Antibody Fv designs against a Ranunculaceae helical domain protein

The target was a bifunctional inhibitor/plant lipid transfer protein/seed storage helical domain-containing protein from Ranunculaceae, possibly a single domain of it.

Target (its residues carry no chain label below): MAMVAIAMVGFFISNNQVLGQPGCSGDFGLLVEPCWNFVSKQGPMVRPSQECCSSVRSVNVGCVCKYMTDKDERVLSMQKIVYVAGFCGRPLAHGSRCGSYRVP

Starting heavy (HC) and light (LC) chains, each numbered sequentially: VH: QVQLQESGPGLVKPSETLSLTCTVSGYSITGRFGWNWIRQPFGKGLEWMGYIYYDGYTRFNPSLKNRVTISRDTSKNQFSLKLSSVTAADTAVYYCARLGILPGFDYWGQGTTVTVSS VL: DIQMTQSPSSLSASVGDRVTITCRASQDIYNLLNWYQQKPGKAPKLLIYYAYLLESGVPSRFSGSGSGTDYTFTISSLQPEDIATYFCQQGYSKPLTFGGGTKLEIK

The predicted pose of the binder on its target:
Amino acid sequence: MAMVAIAMVGFFISNNQVLGQPGCSGDFGLLVEPCWNFVSKQGPMVRPSQECCSSVRSVNVGCVCKYMTDKDERVLSMQKIVYVAGFCGRPLAHGSRCGSYRVP
Amino acid sequence: QVQLQESGPGLVKPSETLSLTCTVSGYSITGRFGWNWIRQPFGKGLEWMGYIYYDGYTRFNPSLKNRVTISRDTSKNQFSLKLSSVTAADTAVYYCARLGILPGFDYWGQGTTVTVSS
Amino acid sequence: DIQMTQSPSSLSASVGDRVTITCRASQDIYNLLNWYQQKPGKAPKLLIYYAYLLESGVPSRFSGSGSGTDYTFTISSLQPEDIATYFCQQGYSKPLTFGGGTKLEIK
């Protein structure tokens, strides 16, 4: 009981905070179609669409950043991800990391 | 190393429910990634059936969504497929596979053949 | 749904030949295109992701290119162990869809 139920126990989502559970909430696959053009290394940094921001607000971007791999960073710009998160109302904390990138 | 292995009955009668389980070792299905079912009729192409994501969120191919359920047992590190109301057209090799953010299927099970026959 | 049109459906070539397989998407997929090798009786194996990046352990004779809707898979010098069916797959939009496959034989 404790360990099964307790995968959730002691962890909570606050209004503005990343949940401290193992794993992350939300379907990160929901970000690909609406956001790819705003976060890939190809092309300039541009403001994300409303569709992208809607999807960004439905996931935990800090958690996305935590689980970035070297493979992901070959094609995704961490700088653009940080910019998009801020623009969409989910700014990442100053000094935190998104993959290998330190948030200014 | 990450390994995936399908299990379940190889023969299912028409109109019944096909039920398969994928056992994952070397990685927790709640850690990251999407956990997918993909099928391939003999000598034919591949069809994505759906996934359950690490957080429990599911998505299904619209052509199958009324018949497909994907669930998991995190204590056994397993996820399962149910396909209801099967017909001969559902005869195929069924694979489980892992999907990342760069959506490619990097680990596959060996596949299991399911035949729908009266 | 994004349809993936793969050609040719079958191909026969000699050891050492350069082999080219094409895949066309019904809309832009922004390089979210993968290539798989499937040997008889086996599961598919990921060779190339993001149109041109080699999966770990994949020989350098395999390569991918393209953009937009048109993508190409190349084997620079065909080897006997490359007998397989090859599939493309788009990862941009759900449902995830595969090309029809190209059966490669060595004559």
């Amino acid at each position: 009981m404790a360990m099964v139920a307790i995968a959730m126990v002691g962890f909570f989502i606050s209004n503005n905070q990343v949940l401290g559970q193992p794993g992350c909430s939300g379907d990160f696959g929901l970000l690909v179609e609406p956001c790819w053009n705003f976060v890939s290394k190809q092309g300039p940094m541009v403001r994300p669409s409303q569709e992208c921001c809607s999807s960004v607000r439905s996931v935990n971007v800090g958690c996305v950043c935590k689980y970035m791999t070297d493979k992901d960073e070959r094609v995704l710009s961490m700088q653009k991800i940080v910019y998009v998160a801020g623009f969409c109302g989910r700014p990442l904390a100053h000094g935190s990391r998104c993959g290998s990138y330190r948030v200014p | 190393q990450v390994q995936l292995q399908e299990s379940g009955p190889g023969l299912v009668k028409p109109s019944e429910t096909l039920s398969l389980t994928c056992t994952v070792s070397g990685y927790s299905i709640t850690g990251r990634f999407g956990w997918n079912w993909i099928r391939q009729p003999f000598g034919k192409g591949l069809e994505w059936m759906g996934y359950i994501y690490y957080d429990g969120y599911t998505r299904f191919n619209p052509s199958l969504k009324n018949r497909v359920t994907i669930s998991r047992d995190t204590s056994k590190n397993q996820f399962s497929l149910k396909l209801s109301s099967v017909t001969a057209a559902d005869t195929a090799v069924y694979y489980c596979a892992r999907l990342g953010i760069l959506p490619g299927f990097d680990y596959w099970g060996q596949g299991t053949t399911v035949t729908v026959s009266s | 749904d994004i349809q993936m049109t793969q050609s040719p459906s079958s191909l026969s070539a000699s050891v050492g030949d350069r082999v080219t397989i094409t895949c066309r998407a019904s809309q832009d997929i922004y390089n979210l295109l993968n290539w798989y090798q499937q040997k008889p009786g086996k599961a598919p194996k990921l060779l190339i992701y993001y149109a041109y990046l080699l999966e770990s352990g994949v020989p350098s004779r395999f390569s991918g290119s393209g953009s937009g809707t048109d993508y190409t898979f190349t084997i620079s010098s065909l080897q006997p162990e490359d007998i397989a069916t090859y599939f493309c797959q788009q990862g941009y939009s759900k449902p995830l869809t595969f090309g029809g496959g190209t059966k490669l034989e060595i004559k």

All structures and effects were computed, and none was measured by experiment.

Design 1. HC Y51N, Y54L and I101V were combined with LC N31S. HC Tyr51 had hydrogen-bonded to Asp27, and HC Tyr54 had packed against Cys24 and Phe28; the other two barely reached the target. Predicted affinity fell. No reliable pose emerged, so the loss of the tyrosine contacts was only a possible cause.

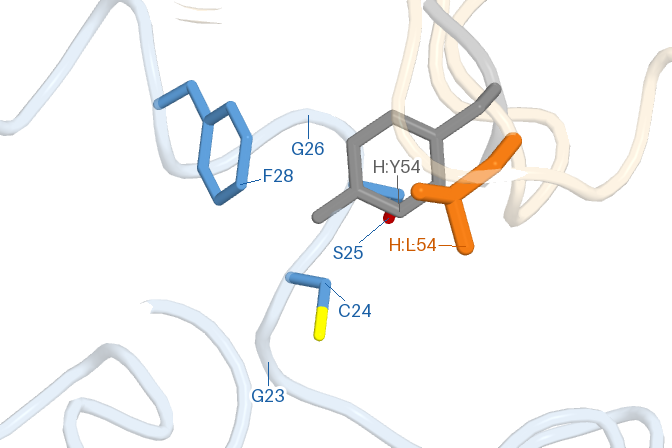
HC Y54L near Cys24, Gly26 and Phe28, with the old side chain gray, the new one orange and target residues blue. These views use one predicted model apiece and draw its polar contacts as dashes; the discussion ignores those that don't recur across predictions.

Design 2. LC L32F changed a CDR-L1 leucine that rested against Trp36. The variant was a much poorer predicted binder. Its placement was uncertain, but this lone replacement suggested that a rigid ring fitted beside Trp36 less well than leucine.

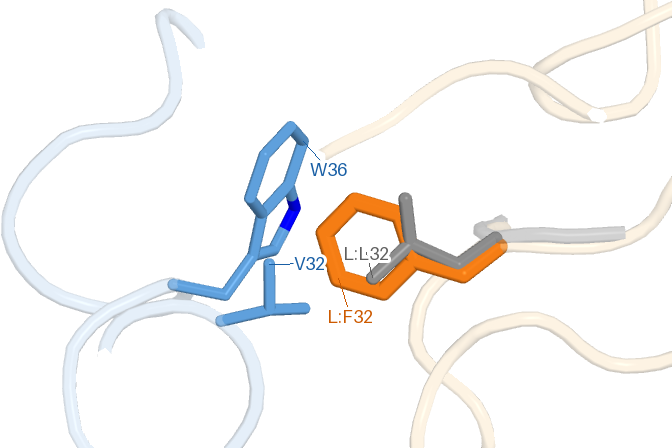
LC L32F overlaid on the earlier pose, beside Val32 and Trp36.

Design 3. HC L102I accompanied LC Y50I, Y92H and S93N. HC Leu102 and LC Tyr50 had covered Trp36 and Val75, while LC Tyr92 and Ser93 had hydrogen-bonded to Glu33. The modelled interface deteriorated sharply, leaving no dependable pose. A hydrophobic patch and a polar site had been altered together, and either could have mattered.

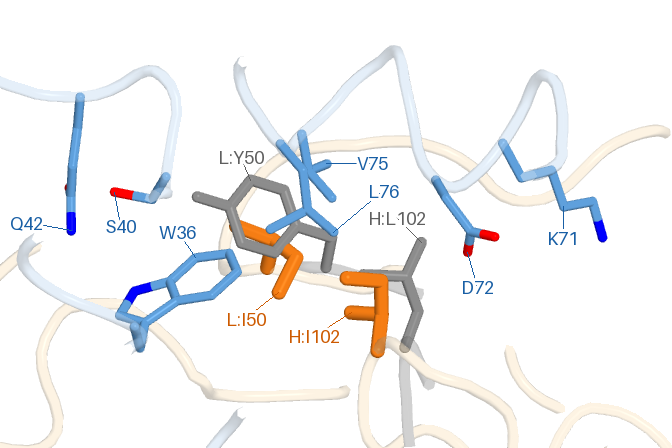
HC L102I and LC Y50I around Trp36, Lys71 and Val75.

Design 4. The replacements were LC Y30N, N31Q, Y50L and S93E. LC Tyr30 had lain against Trp36 and Asn37, LC Tyr50 against Trp36 and Val75; LC Asn31 had grazed Gln42, and LC Ser93 had bonded to Glu33. The design was predicted to bind far more weakly and could not be placed with confidence. Lost aromatic cover on Trp36 and a negative charge near Glu33 were both plausible reasons.

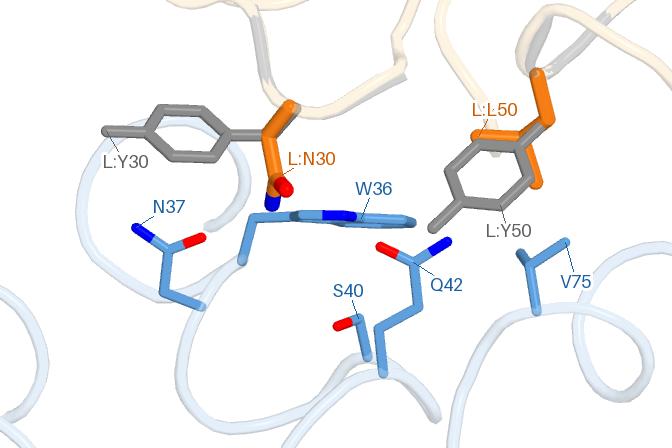
LC Y50L and Y30N superimposed on the earlier pose, near Trp36, Asn37 and Val75.

Design 5. HC G31V was paired with HC Y57S. The glycine, in CDR-H1, had only brushed Tyr67, and the tyrosine, in CDR-H2, had packed against Asp27. Predicted affinity rose greatly, and this became the current lead. HC Val31 packed against Leu19 and formed a backbone hydrogen bond with it, while HC Ser57 scarcely reached Asp27. HC Arg59 also met Leu30, and HC Ile101 settled against Val32 and Trp36. The added hydrophobic contact probably helped, although neither replacement was tested alone.

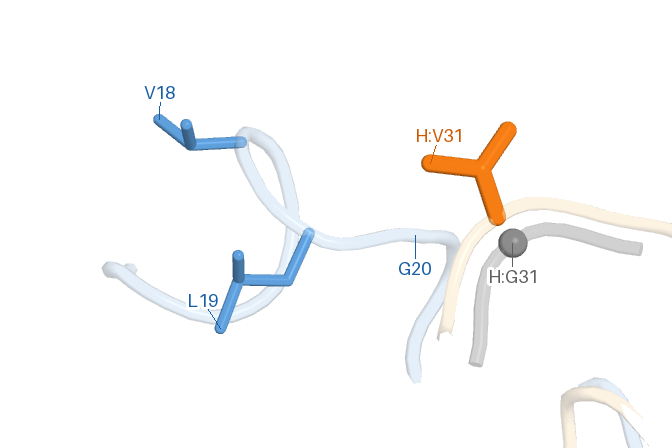
HC G31V beside Val18, Leu19 and Gly20.

Design 6. HC R32P, Y53F and L102F were joined by LC L32F. In the current lead, HC Arg32 touched Tyr67, HC Tyr53 touched Gly26 and Asp27, and both leucines met Trp36, with HC Leu102 also reaching Lys71 and Val75. The combination was predicted to weaken binding severely. All the new side chains made contacts, but the pose shifted and HC Ile101 left Val32 and Trp36. Crowding around Trp36 was a possible explanation, consistent with design 2.

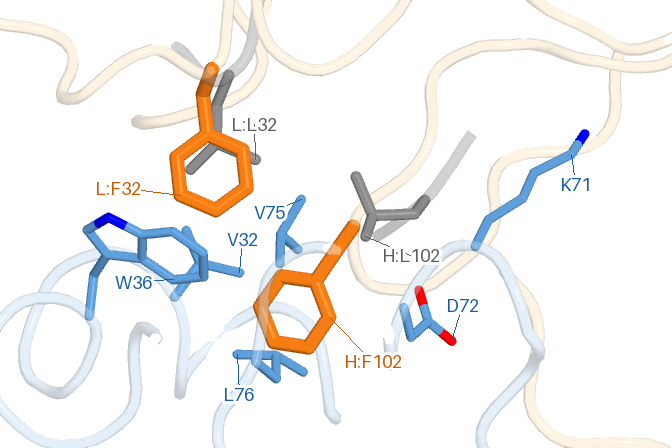
HC L102F and LC L32F among Val32, Trp36, Val75 and Leu76.

Design 7. HC Y53L replaced the CDR-H2 ring lying against Gly26 and Asp27. The modelled interface deteriorated. The leucine kept Asp27 but missed Gly26, and HC Leu102 lost Lys71. A broad, flat ring apparently covered this target loop better than a branched aliphatic side chain.

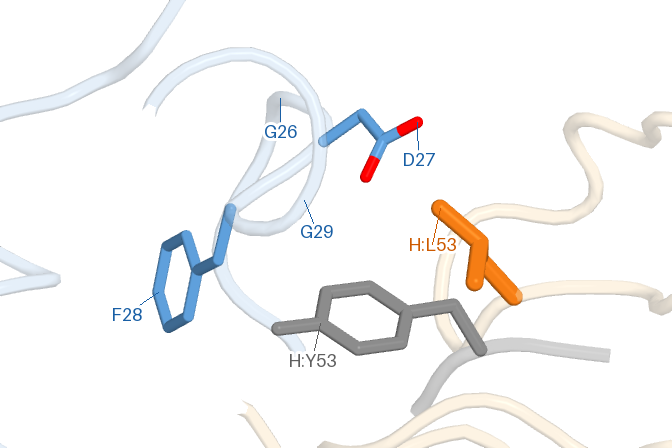
HC Y53L next to Gly26, Asp27 and Phe28.

Design 8. LC E55K and Y92V were introduced together. The glutamate had formed a salt bridge with Lys71; the tyrosine had packed against Val32 and Glu33 and bonded to the latter's backbone. Predicted affinity fell steeply, and the pose was unresolved. Lysine facing Lys71 would turn attraction into repulsion, and valine would cover less surface, but their effects could not be separated.

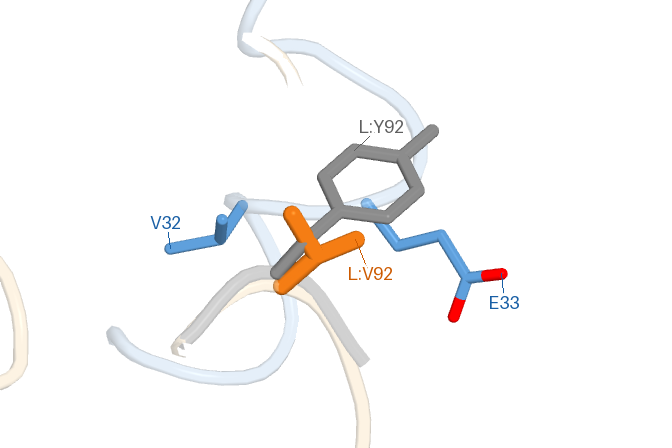
LC Y92V laid onto the earlier pose, near Val32 and Glu33.

Design 9. HC V31S and P103V came with LC N31K and L96P. HC Val31 had held Leu19 and HC Pro103 had touched Lys71, whereas neither LC residue had a lasting contact. The result was a far poorer predicted binder. HC Val103 still met Lys71, but the other new residues made no stable contact, and the shifted pose cost CDR-H2 some packing on Gly26, Asp27 and Phe28. Moving prolines may have reshaped both CDR3 loops.

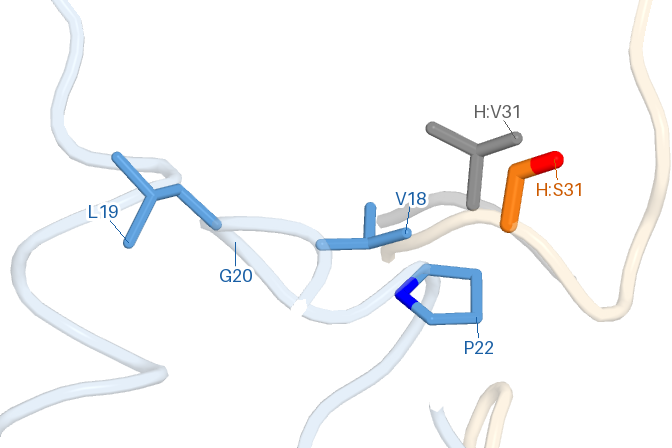
HC V31S near Val18, Leu19 and Pro22.

Design 10. HC D55S and I101Y were combined with LC L32M and K94T. HC Asp55 had engaged Ser25 and Gly26, HC Ile101 had packed against Gly29, Val32 and Trp36, LC Leu32 had touched Trp36, and LC Lys94 had skimmed Gly29. The modelled interface deteriorated greatly. The pose moved: HC Tyr101 lay against Phe28 and Asp72, and HC Ser55 bonded to Asp27 while HC Tyr51 lost it. LC Met32 kept Trp36, and LC Thr94 was out of contact. The bulkier CDR-H3 residue may have displaced the binder.

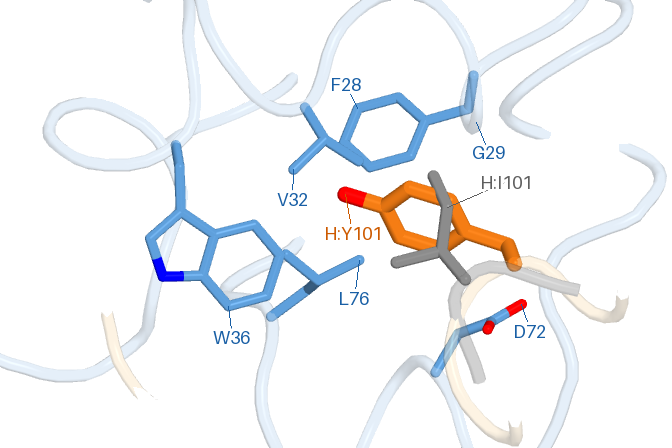
HC I101Y among Phe28, Val32, Trp36 and Asp72.

Design 11. The replacements were HC T30Y, Y51H, Y54L and S57Y. The original residues had, respectively, bonded to the Leu19 backbone, bonded to and packed against Asp27, covered Phe28 and Tyr67, and grazed Asp27. This design was predicted to bind more weakly. HC His51 kept the hydrogen bond without the packing, HC Leu54 retained only Tyr67, and neither new tyrosine engaged the target consistently. Thinner coverage of Asp27 and Phe28 was a likely contributor.

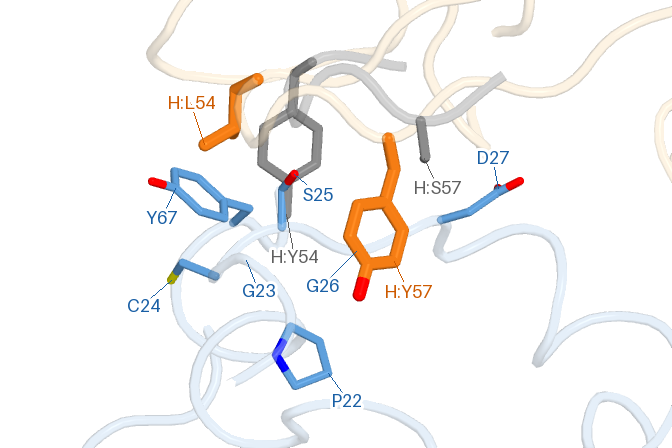
HC Y54L and S57Y near Cys24, Asp27 and Tyr67.

Design 12. HC S28G and Y53I accompanied LC L32Y and L53I. HC Tyr53 had covered Gly26 and Asp27, and LC Leu32 had met Trp36; the other two were peripheral. Predicted affinity fell sharply, with no trustworthy pose. Designs 2 and 7 made the ring at LC 32 and the loss of one at HC 53 reasonable suspects.

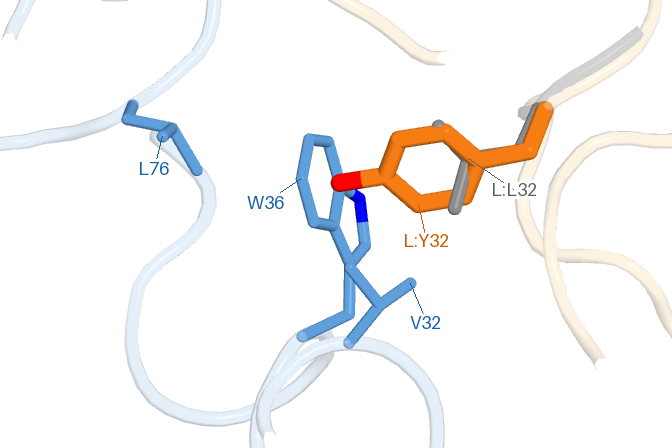
LC L32Y overlaid on the earlier pose, near Val32, Trp36 and Leu76.

Design 13. HC G104E added a side chain at a CDR-H3 position that had no persistent target contact. The replacement was predicted to strengthen binding, and the variant became the current lead. HC Glu104 packed against Lys71 and formed a salt bridge with it, the probable source of the gain. HC Ile101 also exchanged Val32 and Trp36 for Met68 and Asp72.

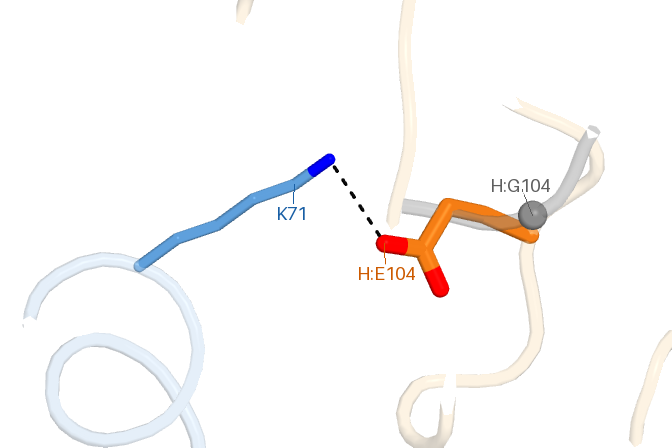
HC G104E beside Lys71.

Design 14. HC V31N, R32W and D55S were made with LC Y92F. HC Val31 and Arg32 had packed against Tyr67, the arginine also bonding to its backbone and pairing with Asp72. HC Asp55 and LC Tyr92 had bonded to the backbones of Gly26 and Glu33, respectively. The modelled interface improved, giving a new current lead. HC Trp32 packed against Phe28, Cys63, Val64 and Tyr67, while HC Asn31 barely reached Tyr67. HC Ser55 preserved the Gly26 bond, and LC Phe92 kept only the packing on Glu33. Burial of the indole may have outweighed the lost polar contacts and the new proximity of HC Glu104 to the like-charged Asp72, though it was not tested alone.

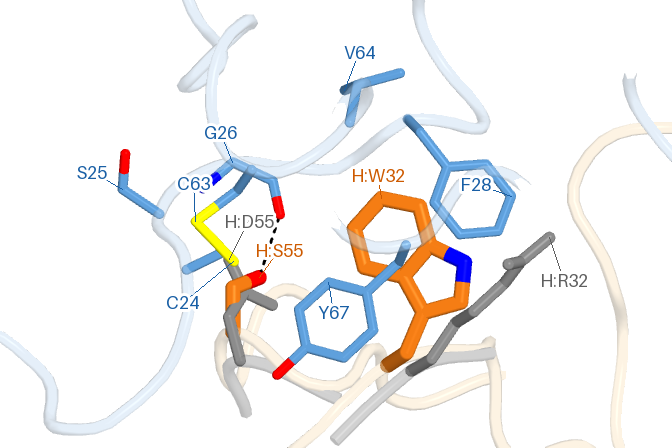
HC R32W and D55S with Gly26, Phe28, Cys63, Val64 and Tyr67.

Design 15. HC Y51R replaced the tyrosine that packed against and hydrogen-bonded to Asp27. Predicted affinity fell. Despite its complementary charge, the arginine found no stable partner. HC Tyr53 bonded to Asp27 instead but left Phe28, and HC Trp32 lost Phe28 and Val64. The tyrosine's shape seemed to matter more here than an opposite charge.

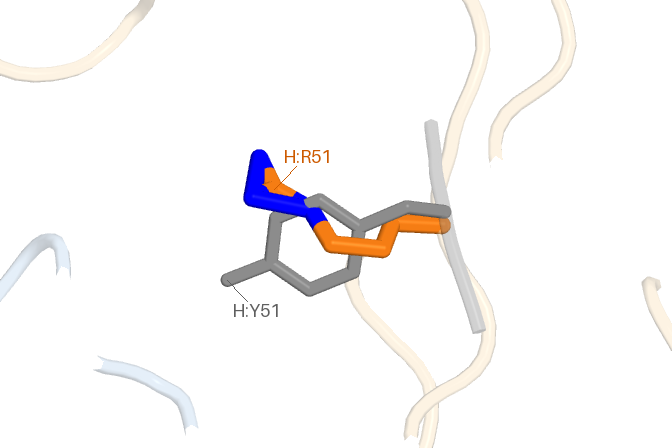
HC Y51R with the previous binder laid onto the new pose, where no target residue was close enough to draw.

Design 14 was the best overall, a far better predicted binder than the start, with a confidently modelled interface. It carried HC G31N, R32W, D55S, Y57S and G104E, and LC Y92F.

Final sequences: VH: QVQLQESGPGLVKPSETLSLTCTVSGYSITNWFGWNWIRQPFGKGLEWMGYIYYSGSTRFNPSLKNRVTISRDTSKNQFSLKLSSVTAADTAVYYCARLGILPEFDYWGQGTTVTVSS VL: DIQMTQSPSSLSASVGDRVTITCRASQDIYNLLNWYQQKPGKAPKLLIYYAYLLESGVPSRFSGSGSGTDYTFTISSLQPEDIATYFCQQGFSKPLTFGGGTKLEIK

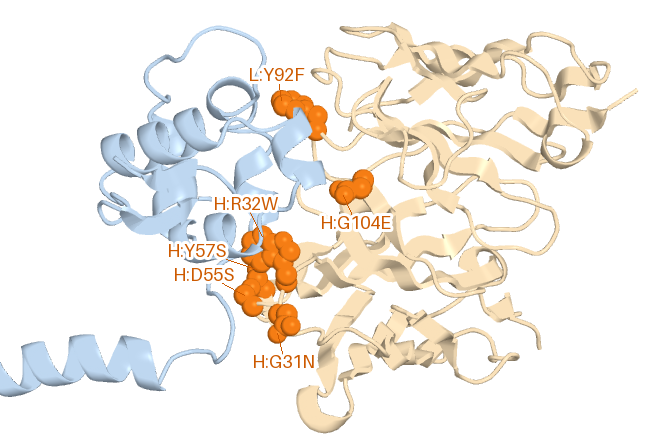
The final complex, with the target pale blue, the binder pale orange and side chains differing from the start as orange spheres.

The predictions favored tyrosines at HC 51, 53 and 54 along the target's Cys24–Gly29 stretch, with HC Tyr51 hydrogen-bonding to Asp27. Around Trp36 and Val75 they favored keeping LC Leu32, LC Tyr50 and HC Leu102, with isoleucine at neighboring HC 101. Lys71 suited acidic partners at HC 104 and LC 55, and Glu33 an aromatic residue at LC 92 beside a serine at LC 93. Tryptophan at HC 32, against Phe28, Val64 and Tyr67, and serines at HC 55 and 57 were favored only in combination with other replacements. The clearest things to avoid were a ring at LC 32, leucine at HC 53 and arginine at HC 51. Evidence from combined replacements also cautioned against bulkier residues at HC 101 and 102, and against like charges facing Lys71 or Glu33.